Biochemist: The binder covers a largely hydrophobic, helical surface of an SRPBCC family protein from an Alteromonadaceae bacterium, along with neighbouring loops and strands.

The target sequence is MKLKMSACIDAPKEKVWAVLANVENVNLWIAPIISAHCEGDTRKGVGTVRVCKLKGNMTVQEKWIEWNEGHSYTYQAFGAPLVKKAINTWSIKSVNGKALLTTESTVELKGKVFGKLLEPLMLLVSKRMGADSLAAIKYLIETGQPYAKKFSTLPRVLSAC

The starting minibinder is MSDSELLIDFAWDEFLEYAKKNGIDLDDPSYSEDDFLDFVFVHYFSSEDALIELVARALRRQQ

Folding the sequences together gives this model.
């Protein structure tokens, strides 16, 4: 299962990166994250480990496997039910003085038959949560304030600048 | 019905029962889709056993 989504943010690339690089503050913009903290003293770069508490009493651990300062990073996620492999990349491009923020996720489920049956439902949920998260980070960066209501009440963001 | 929509349709029918029991107004479109996807995440995606049982119940209904 693969998902790629983008938002155009009316801010310089550096302002978007400052928010992405603050990896413990993702509850302000990633649905469905309730809280996040990094293990140990590392807060950036390859080998950083973040623990997230999600809705429904679920805990996931995320480990950075790529970190391109100012541009992109990739982490692998562990602990989601029936998930064999989960990888997510966040990347930024400058476009006409604005920033194009892209998330790209790859999720492989345990069991081929189970995976085929579950993927349409998982994709539906993941698309909504991805859209909500992109809308929330756009609001956070452009206004300087976290969005205090359900992220689903934000306008859907365009994929191009 | 196609296999690609089997679990979506089954989960929706389970959400309709949940909404009735919990007084969720499904005539308000600002809540119904959001509430459905939140229900799916919280009730099924947080547990391996819940996901396995969802698939099992959906397949049994199809028979």
């Amino acid at each position: 299962m693969k998902l790629k989504m983008s938002a155009c943010i009316d801010a310089p690339k550096e302002k978007v990166w400052a928010v992405l690089a603050n990896v413990e503050n993702v509850n302000l913009w990633i649905a469905p994250i309730i809280s996040a903290h990094c293990e140990g003293d590392t807060r950036k770069g390859v080998g950083t480990v973040r623990v997230c508490k999600l809705k429904g009493n679920m805990t996931v651990q995320e480990k950075w496997i790529e970190w391109n300062e100012g541009h992109s990073y990739t982490y692998q996620a562990f602990g989601a039910p029936l998930v064999k492999k989960a990888i997510n990349t966040w990347s930024i491009k400058s476009v006409n003085g604005k920033a194009l923020l892209t998330t790209e996720s790859t999720v492989e489920l345990k069991g081929k038959v189970f995976g085929k049956l579950l993927e349409p439902l998982m994709l539906l949920v993941s698309k909504r949560m991805g859209a909500d998260s992109l809308a929330a980070i756009k609001y956070l960066i452009e206004t300087g304030q976290p969005y205090a209501k359900k992220f689903s009440t934000l306008p859907r963001v365009l994929s191009a600048c | 019905m196609s296999d690609s929509e089997l679990l979506i349709d089954f989960a929706w029918d389970e959400f309709l029962e949940y909404a009735k029991k919990n007084g969720i107004d499904l005539d308000d479109p600002s809540y119904s889709e959001d509430d459905f996807l939140d229900f799916v995440f919280v009730h099924y995606f947080s547990s391996e056993d819940a996901l396995i049982e969802l698939v099992a119940r959906a397949l049994r209904r199809q028979q």

Structural biologist: All structures and effects here are computed, from comparisons of predicted interfaces, rather than measured. Positions refer to the binder, and residues named by letter and number belong to the target. Each candidate is compared with the parent, the best design so far.

Biochemist: Suppose the starting design acquires D to L at position 34, L to S at 51 and I to K at 52. In helix 2, the aspartate bonds to K150 and S152 but lies near D132. In helix 3, the leucine touches P81 and L82, and the isoleucine F114. Which way would binding move?

Structural biologist: Upward, the model predicts, so this becomes the parent. Leucine 34 lies against R128 and S152, serine 51 meets L82 and F114, and lysine 52 keeps F114. Removing a negative charge near D132 may help, though no replacement is isolated.

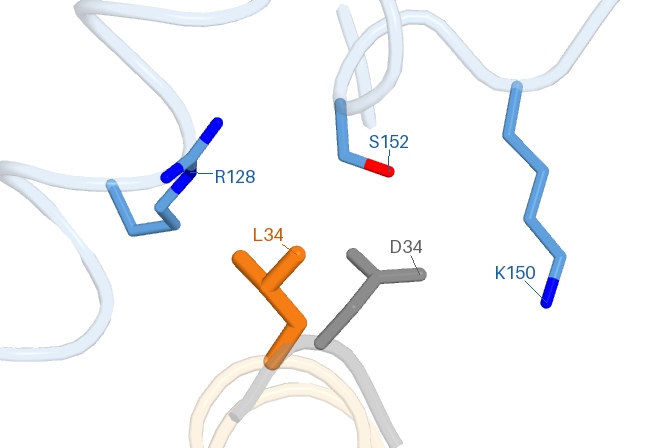
D to L at position 34 with target R128, K150 and S152, the old side chain gray, the new orange and the target's residues blue. Here and below, any dashes link polar atoms that lie close in one sampled model; only those that persist from model to model count as bonds in the text.

Biochemist: Take E to R at position 48 and V to A at 55, both in helix 3. The glutamate pairs with K110 and touches P81 and L82; the valine meets F114 and L118. Better, worse or a tie?

Structural biologist: Far worse in the prediction, with no reliable placement on the target. Arginine may repel K110, and alanine probably leaves a hydrophobic gap.

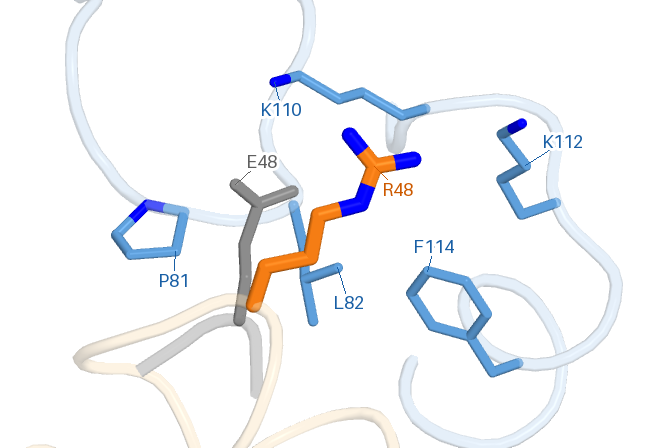
E to R at position 48, with target P81, L82 and K110.

Biochemist: Consider F to I at position 45, K to L at 52 and V to L at 55. The phenylalanine, in helix 2, spans L82, L121, M122 and V125. The other two touch F114, the valine also L118. Is this likely to harm binding?

Structural biologist: Yes, severely, by prediction. Isoleucine reaches only M122 and V125. Both leucines touch F114, but position 55 trades L118 for L117. Hydrophobic character alone seems insufficient; shape probably matters too.

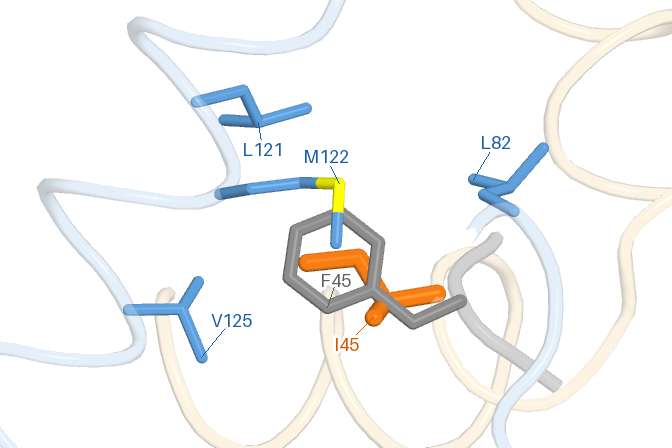
F to I at position 45, with target L82, L121, M122 and V125.

Biochemist: Within helix 2, what of F to Y at position 36, D to E at 38 and F to L at 41? They respectively touch L121, pair with K55, and span P32, K55, M58, V125 and M129. Up or down?

Structural biologist: Steeply down is the prediction, and the binding arrangement becomes uncertain. Leucine may underfill the broad site at 41, though either other replacement could contribute.

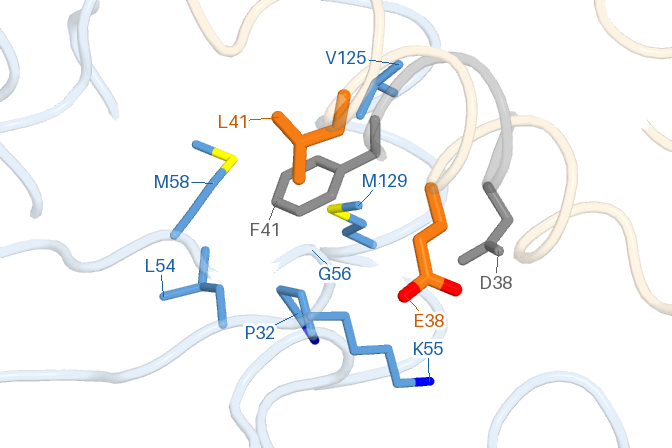
F to L at position 41 and D to E at 38, with target P32, K55, M58, V125 and M129.

Biochemist: How would you label Y to I at position 44, in helix 2, with R to Y at 61, in helix 3? The tyrosine grazes L82, and the arginine has no lasting target contact.

Structural biologist: Better, as modelled, and both are carried forward. Neither new side chain holds the target, so their contacts don't explain it. Elsewhere, aspartate 35 gains salt bridges to R128 and K150, while aspartate 38 leaves K55.

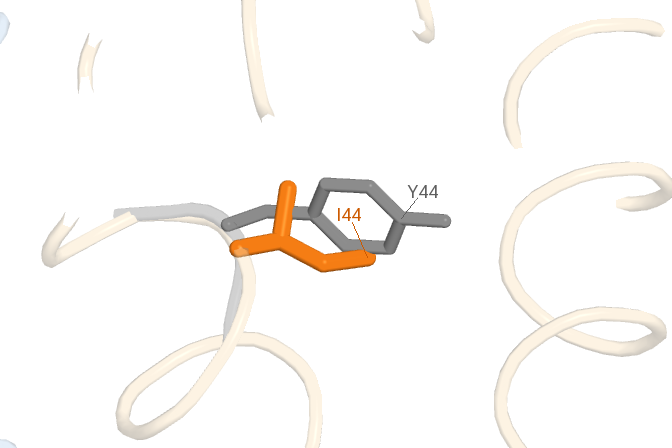
Y to I at position 44, with no target residue close enough to draw.

Biochemist: Would V to E at position 42 and A to R at 56 do harm? The valine, in helix 2, rests on K55; the alanine, in helix 3, makes no regular target contact.

Structural biologist: No, they are predicted to be about neutral, so the parent stays. Glutamate touches K55 and G56 without forming a salt bridge, and arginine finds no steady partner. Both sites seem to tolerate charge.

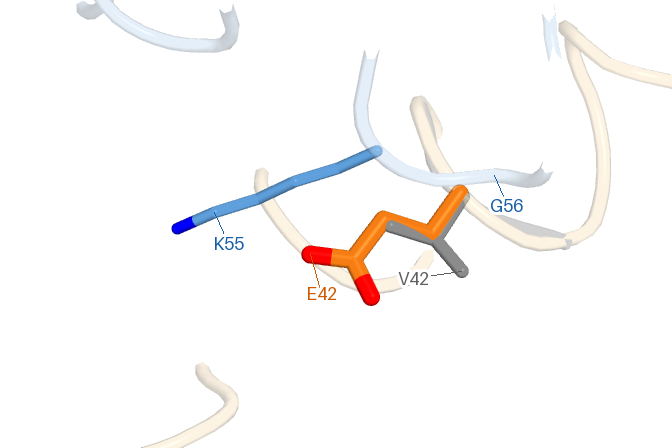
V to E at position 42, with target K55 and G56.

Biochemist: Suppose we have F to L at position 36 and D to Q at 38. The phenylalanine touches L121, and in this parent the aspartate pairs with R128 and K150. Where does binding go?

Structural biologist: Sharply downward, the model suggests, without settling on a pose. Glutamine cannot form salt bridges, and leucine may fit L121 less well. Charge cannot be assumed to suffice at 38, since the glutamate candidate also fares badly.

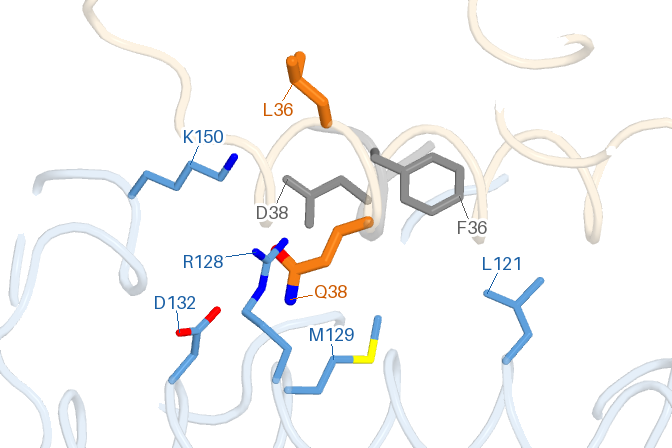
D to Q at position 38 and F to L at 36, overlaid on the parent's pose, with target L121, R128 and K150.

Biochemist: Now S to G at position 4, D to M at 35 and L to F at 37. The serine, in helix 1, hydrogen-bonds to the L117 backbone and touches P120. The aspartate pairs with R128 and K150; the leucine contacts L124, V125 and R128. Your verdict?

Structural biologist: Much worse, as computed. Phenylalanine keeps the leucine's partners, but glycine only skims L117 and P120, and methionine just brushes K150. Lost polar bonds, or a helix loosened by glycine, could be responsible.

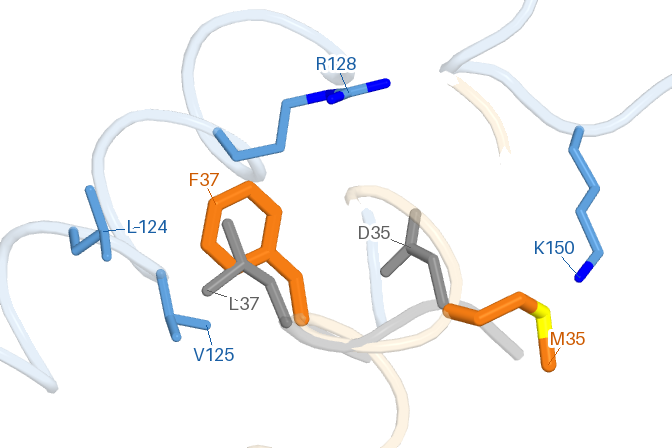
L to F at position 37 and D to M at 35, with target L124, V125, R128 and K150.

Biochemist: Is there harm in L to V at position 7, S to T at 32 and K to Y at 52? The leucine, in helix 1, contacts L117, L118 and L121. The serine's backbone, in helix 2, bonds to K150, and the lysine touches F114.

Structural biologist: No, a benefit is predicted, making this the parent. Tyrosine spreads across L82, F114 and L118, while valine only grazes its leucines and threonine has no steady contact. Aspartate 35 loses its salt bridges. The wider aromatic contact may compensate, but three things change together.

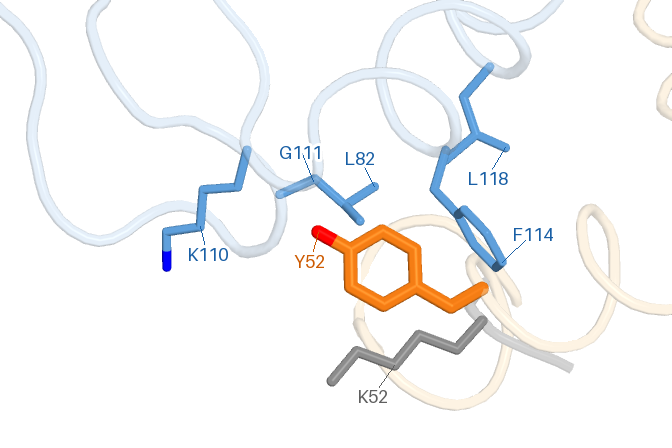
K to Y at position 52, with target L82, F114 and L118.

Biochemist: Imagine F to L at position 36, S to D at 47 and E to R at 48. The phenylalanine meets L121, the serine sits in a loop and brushes P81, and the glutamate pairs with K110. Which direction?

Structural biologist: Far downward in the model, with no trustworthy pose. The replacements at 36 and 48 each recur from poorly ranked candidates, suggesting that L121 packing or the K110 pairing matters.

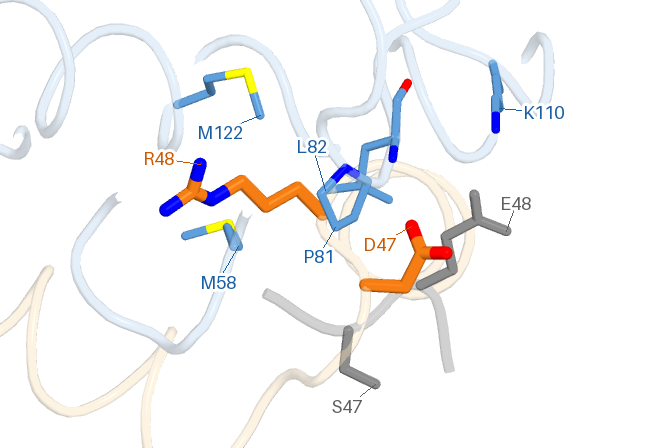
E to R at position 48 and S to D at 47, overlaid on the parent's pose, with target P81, L82 and K110.

Biochemist: What label fits D to P at position 25 with Y to K at 52? The aspartate is in a loop without stable target contact; the tyrosine covers L82, F114 and L118.

Structural biologist: A predicted tie, leaving the parent in place. Proline stays off the target and lysine hardly reaches F114, while threonine 32 and aspartate 35 pick up contacts. That cautions against crediting tyrosine alone for the earlier gain.

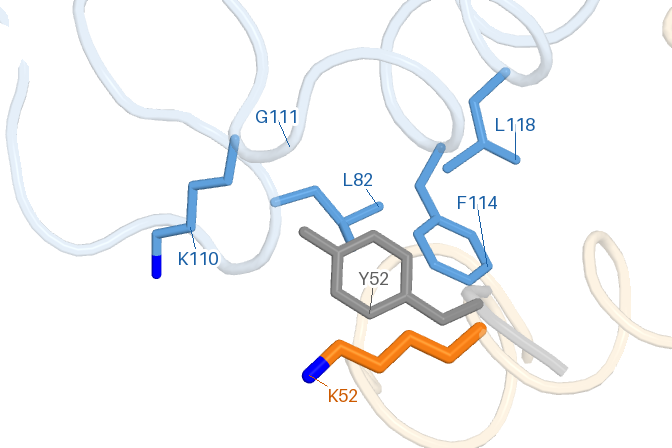
Y to K at position 52, with target L82, F114 and L118.

Biochemist: Are L to M at position 37, E to K at 48 and L to S at 59 likely to hurt? Leucine 37 touches L124, V125 and R128, the glutamate pairs with K110, and leucine 59, in helix 3, covers F114 and L117.

Structural biologist: Yes, predicted binding falls. Methionine keeps the same partners, but lysine loses the salt bridge and serine merely grazes L117. Those two losses seem the likelier causes.

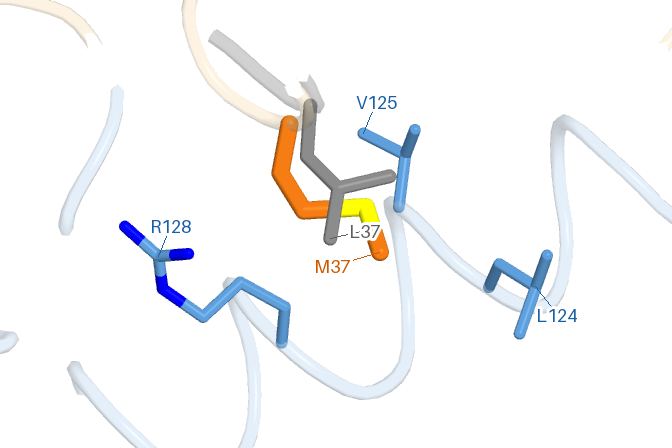
L to M at position 37, with target L124, V125 and R128.

Biochemist: Say the parent takes F to I at position 41 and Y to D at 52, changing the rings that lie against M58, V125 and M129, and against L82, F114 and L118. How does binding move?

Structural biologist: Strongly downward, by prediction, and the placement is unreliable. Isoleucine, like leucine, may be too small at 41. Aspartate may also suit the hydrophobic patch less than lysine, whose charge sits on a long hydrocarbon stem.

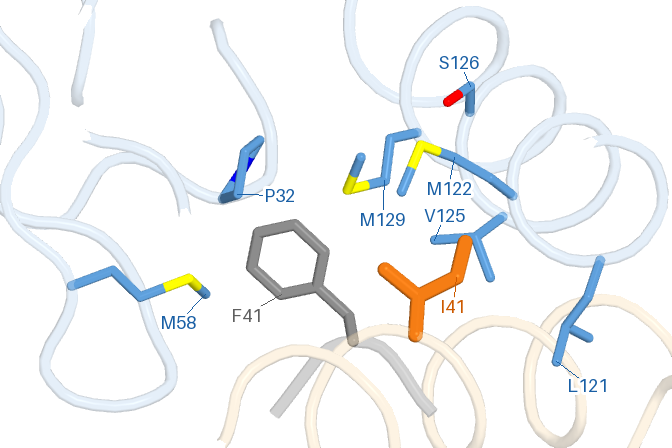
F to I at position 41, overlaid on the parent's pose, with target P32, M58, V125 and M129.

Biochemist: Classify E to W at position 48 with Y to W at 52. The glutamate touches P81, L82 and K110; the tyrosine touches L82, F114 and L118.

Structural biologist: Worse, the model indicates. Tryptophan 48 keeps only L82, and tryptophan 52 meets G111 and F114. Extra bulk apparently fails to make up for the lost salt bridge and packing.

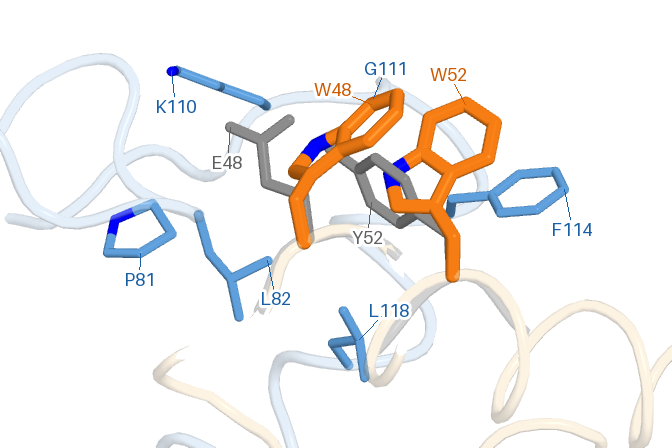
Y to W at position 52 and E to W at 48, with target L82, K110, G111 and F114.

Biochemist: Would binding suffer from D to S at position 38 and L to F at 59? Here the aspartate pairs with K55, and the leucine rests on F114 and L117.

Structural biologist: Yes, heavily, according to the prediction, which finds no dependable pose. Serine may lack the charge and reach of aspartate, and phenylalanine may crowd its neighbours.

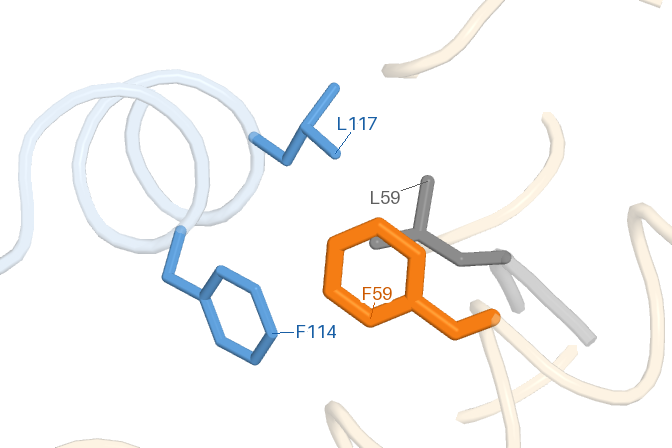
L to F at position 59, overlaid on the parent's pose, with target F114 and L117.

Biochemist: Along helix 3, suppose S to Y at position 51, Y to M at 52 and V to L at 55. Together the present residues cover L82, F114, L117 and L118. Would binding rise or fall?

Structural biologist: It is expected to fall a long way, and the docking is uncertain. Enlarging both 51 and 55 may hold the helix off the target.

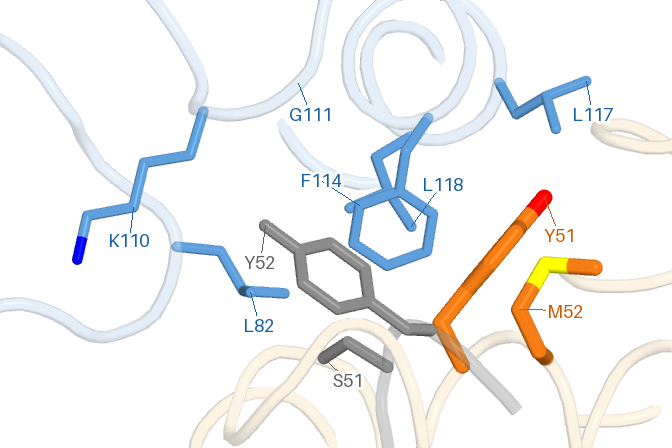
S to Y at position 51 and Y to M at 52, with target L82, F114, L117 and L118.

Biochemist: And V to A at position 40 with F to H at 45? Both helix 2 residues touch L121 and V125, the phenylalanine also L82 and M122. Better, worse or level?

Structural biologist: Far worse in the model, with no convincing pose. A smaller side chain and a more polar ring probably cover this hydrophobic surface poorly.

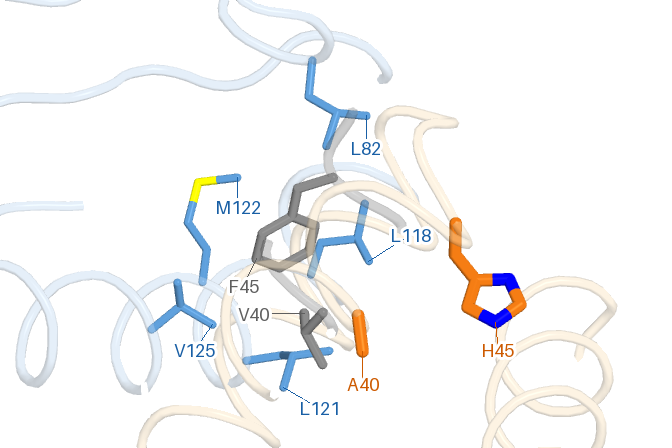
F to H at position 45 and V to A at 40, overlaid on the parent's pose, with target L82, L121, M122 and V125.

Biochemist: Which design comes out best overall?

Structural biologist: The one with valine 7, threonine 32, leucine 34, isoleucine 44, serine 51, tyrosine 52 and tyrosine 61. Its predicted binding is far better than the start's, and its interface is modelled with confidence.

Its sequence is MSDSELVIDFAWDEFLEYAKKNGIDLDDPSYTELDFLDFVFVHIFSSEDASYELVARALRYQQ

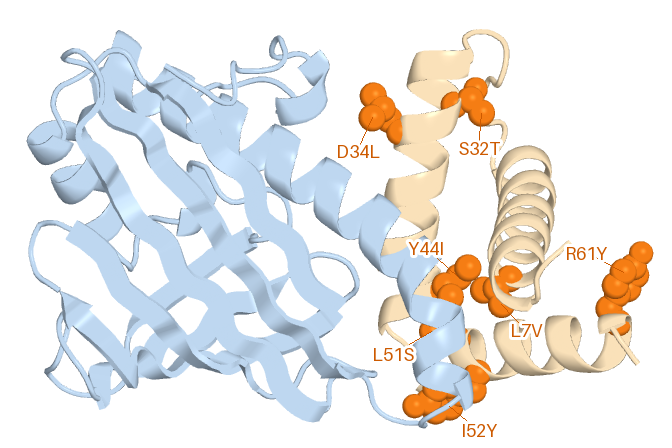
The whole final complex, with the target pale blue, the binder pale orange and side chains that differ from the start as orange spheres.

Biochemist: So what does this target want from a binder?

Structural biologist: The predictions favor a close hydrophobic fit, though grouped replacements leave individual preferences uncertain. Helix 2 carries the centre: phenylalanines at 36, 41 and 45, valine at 40 and leucine at 37 cover M58 and the helical face from L121 to M129. In helix 3, valine 55 and leucine 59 cover F114 and L117, with a small serine at 51 and tyrosine or lysine at 52.

At the rim, they favor aspartate at 38 near K55, glutamate at 48 for K110, and an uncharged leucine at 34. Positions 25, 42 and 56 appear tolerant. They argue against shrinking the central rings or making them polar, enlarging 51, 55 or 59, and giving up the acids at 38 and 48.